# Reading the interface between a minibinder and an EthD domain protein

The starting design is a helical minibinder of 68 residues that lays its first and third helices against an EthD domain-containing protein from Actinomycetota. Every structure and effect described here is computed by a structure prediction model, and no binding has been measured.

Target sequence: MATLTVLYTKPEADAEAFLAEYKSDHLPIAAKFPKMTSHTTTVFSGTPRGTEAPYYVMFVGTWASQEDMQAAMGDPSIMEASKHAMGMTQKYGNKAEMLIGDEA

Starting design: SAQEKLFYSIFSLLMAAYKALSEDGLIYARDLGKKYLKDEVDRQTISMVFEFYLRRVRKKLAAEAAAQ

Along binder helix 1, F7, Y8, F11 and M15 cover the target's stretch from G74 to K83, while Y18 forms a hydrogen bond with target Q70. On helix 3, V41, Q44, T45 and M48 meet the surface around target S82, M86 and Q90, and D42 makes a salt bridge with target K83. Farther along that helix, F52, Y53 and R56 lie over the patch formed by target M73 and I100.

Each candidate makes one change to the incumbent, the best design so far, and is compared with it. Residues belong to the binder unless identified as the target's.

## The middle of helix 1

With F11Y, the binder is predicted to bind worse. F11 rests against target I78, M79 and S82, a largely nonpolar spot. Tyrosine adds a hydroxyl that may be costly to bury there, but the candidate cannot be placed reliably on the target, so its contacts offer no check on that idea.

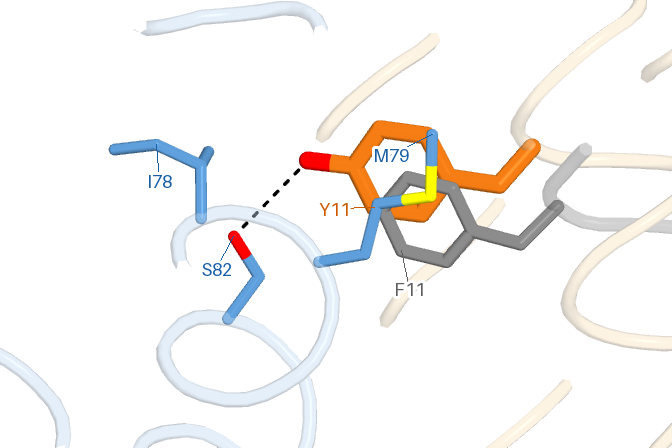
F11Y is shown with the old side chain in gray, the new one in orange, and target I78, M79 and S82 in blue. Each close-up shows one of several predicted models, with close polar atoms joined by dashes; some don't hold up in repeat predictions, and the text doesn't count them.

Computed binding also goes down with F11M. Methionine keeps the position hydrophobic but trades a flat, rigid ring for a flexible chain. The binding geometry is again uncertain, although the result suggests that being nonpolar is not enough here. The starting design remains the incumbent.

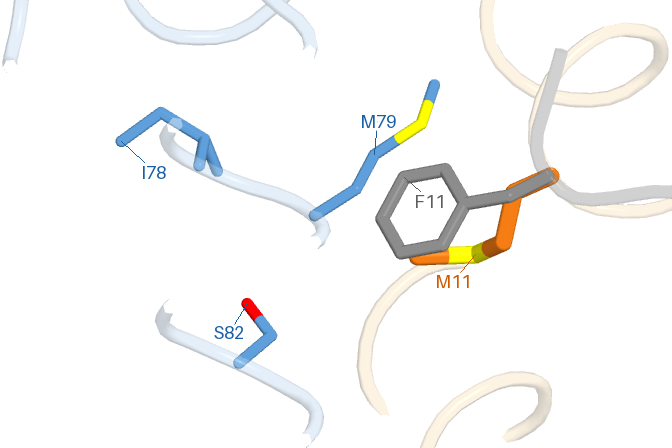
F11M is shown beside target I78, M79 and S82.

## The far end of the helix 3 contact

The candidate R56K is predicted to bind worse. R56 lies against target I100, a hydrocarbon side chain with nothing to offer a charge. Lysine keeps that charge on a shorter side chain and probably leaves the mismatch unresolved, though no dependable arrangement of the complex emerges to show it.

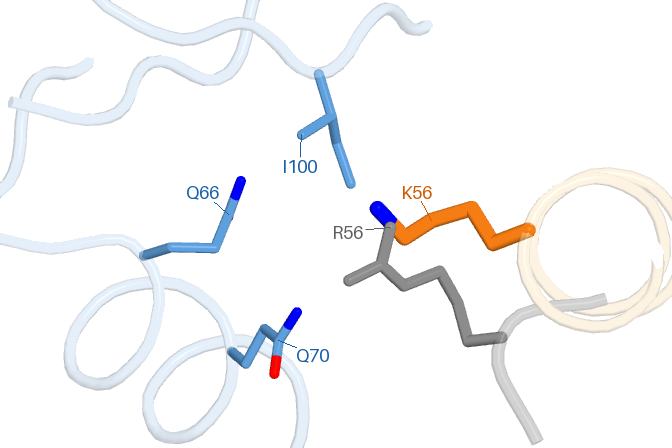
R56K is shown with target Q66, Q70 and I100.

With R56L, computed binding goes up sharply. Leucine keeps the contact with target I100 and adds target M73, which Y18 now touches as well. Taken with the lysine result, this suggests that the patch prefers a compact hydrophobic group to a long, charged one. The candidate becomes the incumbent, and R56L is carried forward.

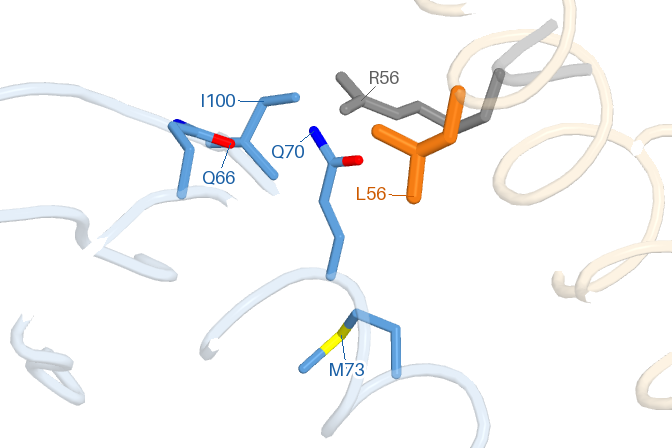
R56L is shown with target Q66, Q70, M73 and I100.

## Along the target helix from M79 to Q90

Q44Y leaves computed binding about level. In the incumbent, glutamine leans on target M86, whereas tyrosine meets target Q90, one helical turn away. One contact seems simply to substitute for the other, and the change is not kept.

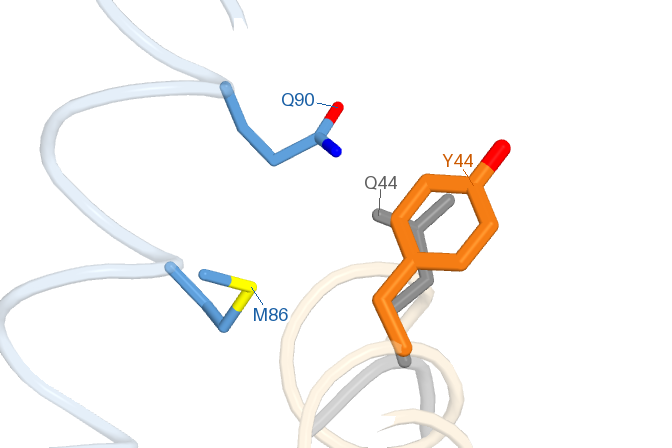
Q44Y is shown next to target M86 and Q90.

The E40Y candidate is predicted to bind far worse. E40 only grazes target Q90, but the tyrosine lies against target K83, and the binder as a whole sits differently. The added ring may favor a poorer arrangement. A residue with little contact is therefore not always free to change.

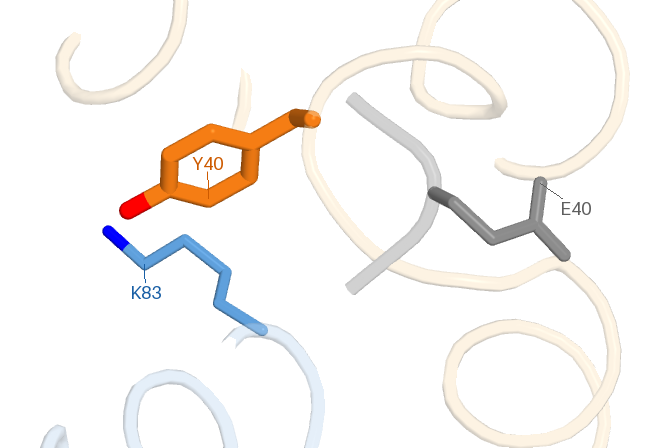
E40Y is shown near target K83, with the old binder laid onto the new pose.

For F7W, computed binding goes down. F7 touches target K83, and the larger tryptophan reaches both that residue and target M79. Farther along helix 1, however, K19 loses its hydrogen bond to the backbone of target G74. The extra bulk may nudge the helix, so that a local gain costs a distant interaction.

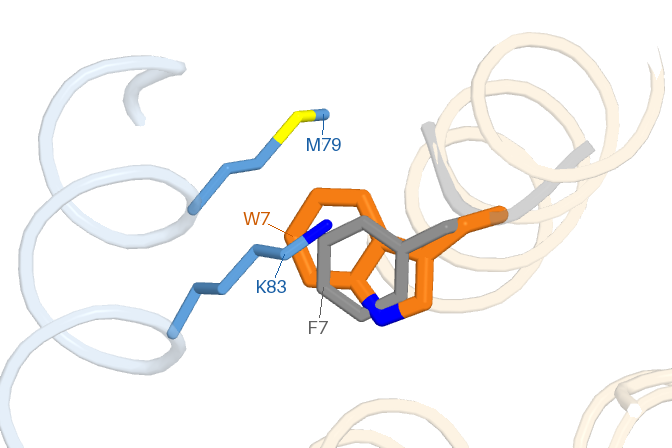
F7W is shown alongside target M79 and K83.

V49L gives a candidate that is predicted to bind worse. Valine just brushes target S82, while leucine makes fuller contact, and F7 gains target M79. Meanwhile F11 loses target S82, M15 loses target M79, and the hydrogen bond from K19 to target G74 disappears. A plausible reading is that the longer side chain disturbs the seating of helix 1. The incumbent still carries R56L alone.

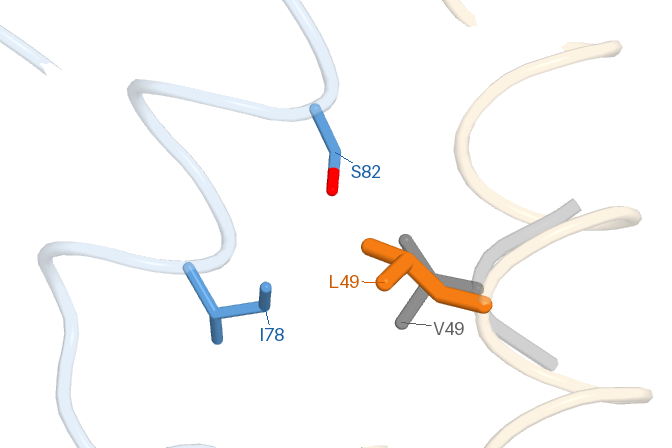
V49L is shown with target I78 and S82.

M48F is predicted to bind better. Methionine bridges target M86, on the helix, and target M98, on a strand. Phenylalanine keeps both and also reaches target A96, which suggests that the broad ring fills this nonpolar space more completely.

Helix 1 adjusts too: F7 gains target M79, F11 loses target S82, and M15 loses target P76 and M79. Several of these shifts also accompany V49L, so they do not decide the outcome by themselves. M48F joins R56L in the incumbent.

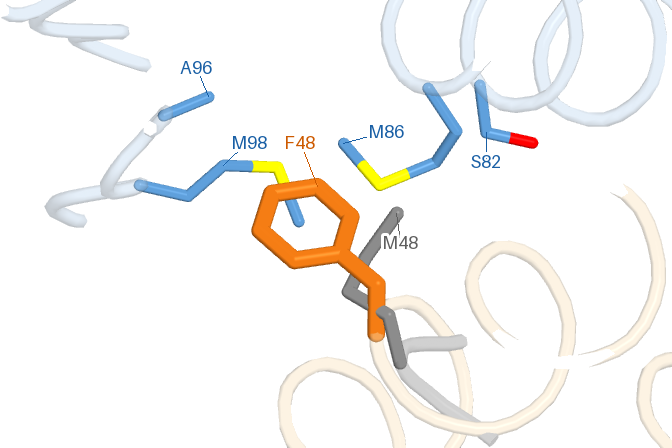
M48F is shown among target S82, M86, A96 and M98.

## Around target M73 and G74

With Y53R, computed binding goes down steeply. Tyrosine does two jobs at target M73, resting against the residue and forming a hydrogen bond with its backbone. Arginine can donate hydrogen bonds, but it lacks the aromatic ring and brings a charge to a hydrophobic neighborhood. That is a likely cause, though the modelled complex is too uncertain to show where arginine goes.

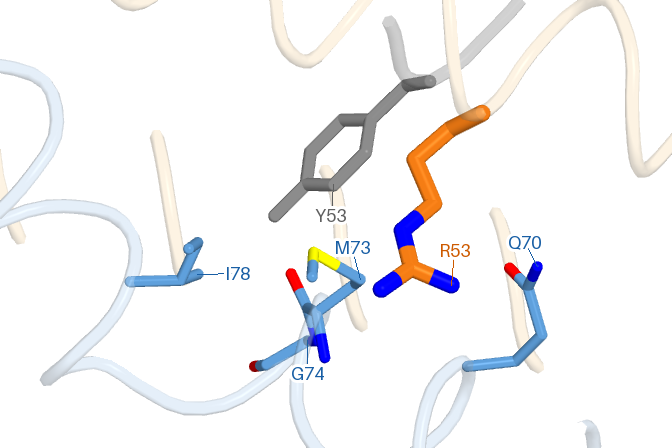
Y53R is shown with target Q70, M73, G74 and I78.

The candidate carrying M15Y is predicted to bind much worse. Methionine lies along target G74 and D75, while tyrosine retains only the glycine. The losses spread in both directions along helix 1, as F11 parts from target I78 and Y18 from target M73 and G74. A rigid ring probably props the helix away from a surface that flexible methionine can follow.

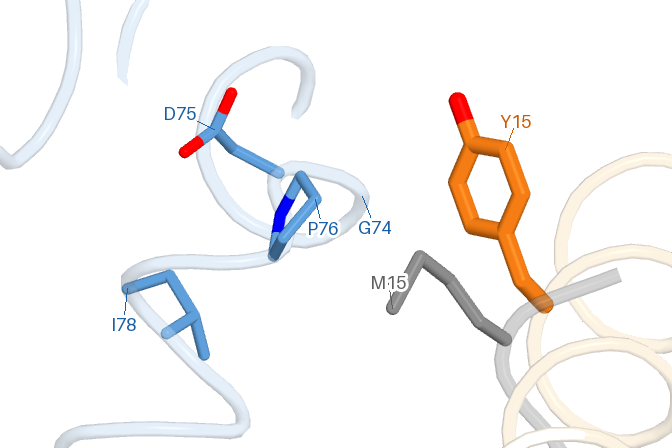
M15Y is shown beside target G74, D75, P76 and I78.

With F52L, computed binding goes up. Phenylalanine touches target L4, M73, M98 and I100. Leucine keeps only the methionines, and R55 now settles against target I100. The smaller side chain may let this part of helix 3 fit more comfortably, a reminder that a residue with more neighbors need not be the better fit. The incumbent now carries R56L, M48F and F52L.

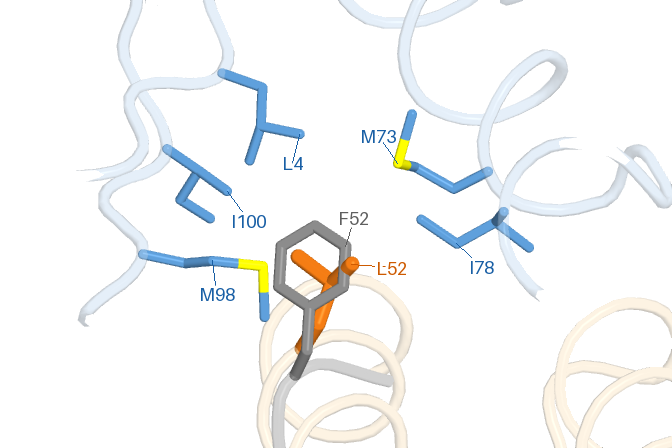
F52L is shown among target L4, M73, I78, M98 and I100.

The E51H candidate is predicted to bind about as well as the incumbent. Neither glutamate nor histidine makes a lasting contact with the target from this helix 3 position, which probably explains the indifference. L56 picks up target M69 without evident benefit, and E51 is retained.

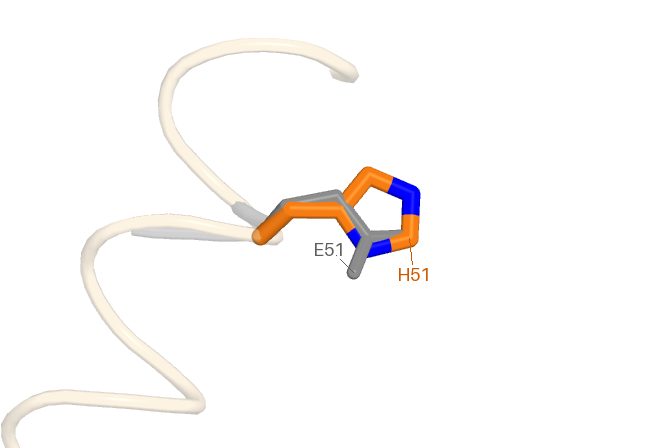
E51H is shown on the binder, with no target residue close enough to be drawn.

Y18M is predicted to bind worse. The tyrosine covers target M73 and G74 and forms a hydrogen bond with the backbone of target Q70. Methionine has no hydroxyl to make that bond and touches only target M73. K19 also loses its hydrogen bond to target G74, and R55 leaves target I100. The ring and hydroxyl together appear to steady this end of the interface, and Y18 stays.

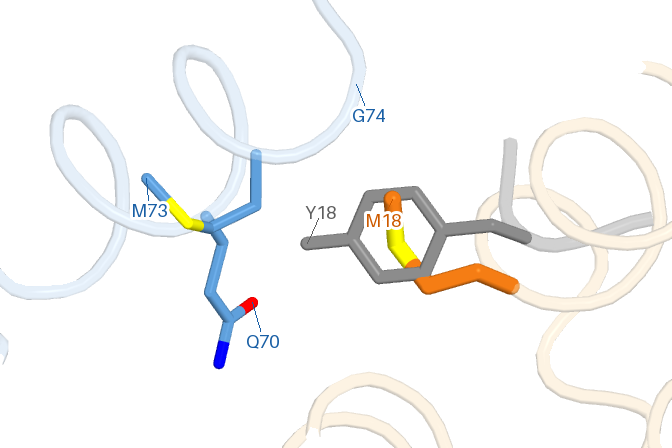
Y18M is shown with target Q70, M73 and G74.

## The edges of the interface

With A20S, computed binding is essentially unchanged. Neither alanine nor serine consistently touches the target from this spot on helix 1, so the added hydroxyl seems to have no partner there. The incumbent keeps its alanine.

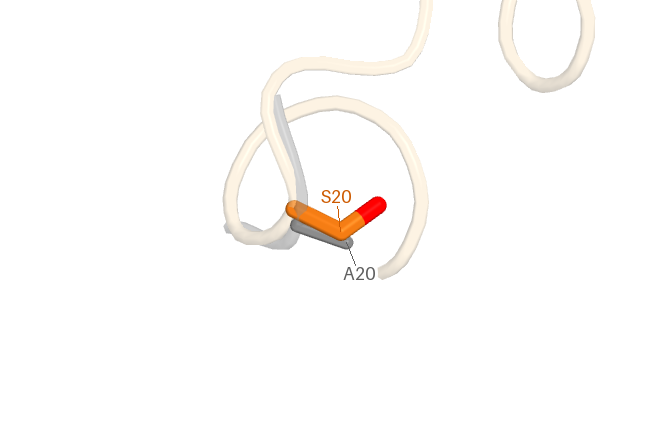
A20S is shown on the binder, with no target residue near enough to appear.

E40P leaves computed binding about where it is. Proline, like glutamate, only skims target Q90. Although proline usually disrupts a helix, it is often tolerated near the beginning of one, which may apply here in helix 3. Since it also removes the negative charge, the earlier E40Y result more likely reflects the added ring than the lost charge. The change is not carried forward.

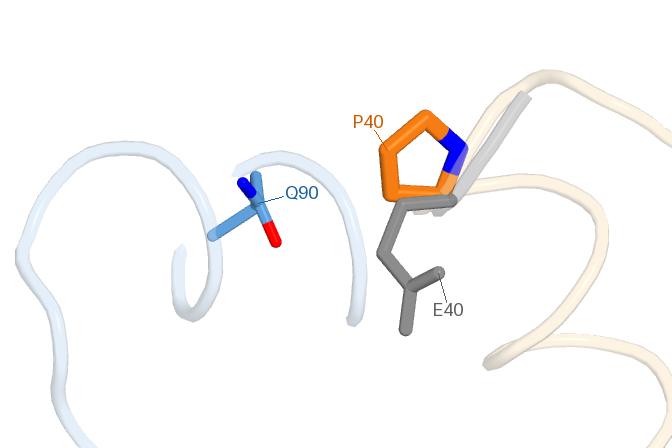
E40P is shown near target Q90.

## Opposite target I78 and M79

The F11N candidate is predicted to bind worse. In the incumbent, phenylalanine rests on target I78 and M79, while the small, polar asparagine reaches only the methionine. Y8 also loses target M79, and M15 loses target G74 and D75. New contacts from Y18 to target Q70 and from V49 to target M79 apparently do not compensate. Together with the tyrosine and methionine results, this suggests that the position suits a wholly nonpolar ring, and F11 stays.

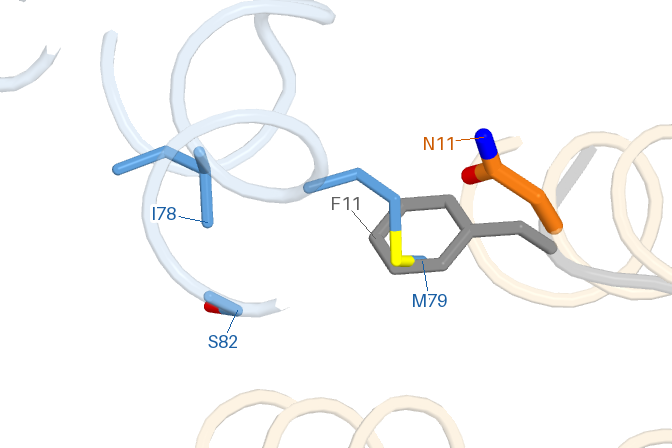
F11N is shown beside target I78, M79 and S82.

## The interface as a whole

The best design in the series carries M48F, F52L and R56L. It is predicted to bind far better than the starting design, and its interface is modelled with confidence.

Final design: SAQEKLFYSIFSLLMAAYKALSEDGLIYARDLGKKYLKDEVDRQTISFVFELYLRLVRKKLAAEAAAQ

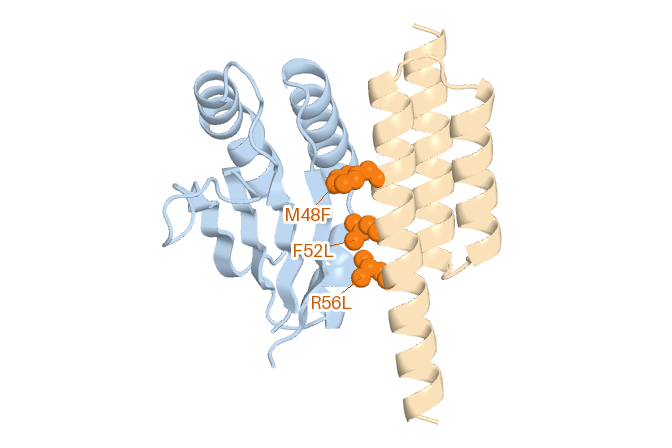
The whole final complex is shown with the target in pale blue, the binder in pale orange, and the side chains that differ from the start as orange spheres.

The predictions favor a hydrophobic stripe on helix 3, sized to each site: phenylalanine at 48 against target M86, A96 and M98, and leucines at 52 and 56 over target M73, M98 and I100. Tyrosines at 18 and 53 combine contact with target M73 and hydrogen bonds to the target backbone. On helix 1, the predictions prefer phenylalanine at 11 against target I78 and M79, and flexible methionine at 15 along target G74 and D75. Around this core, the modelled complex has salt bridges from D42 to target K83 and from K59 to target D102, and a hydrogen bond from K19 to target G74, though none of these binder positions is varied.

Computed binding argues against positive charge at 53 or 56, against giving up the rings at 11 and 18 or adding a hydroxyl to F11, and against extra bulk at 7, 15, 40 or 49, where a larger side chain appears to unsettle how the binder sits.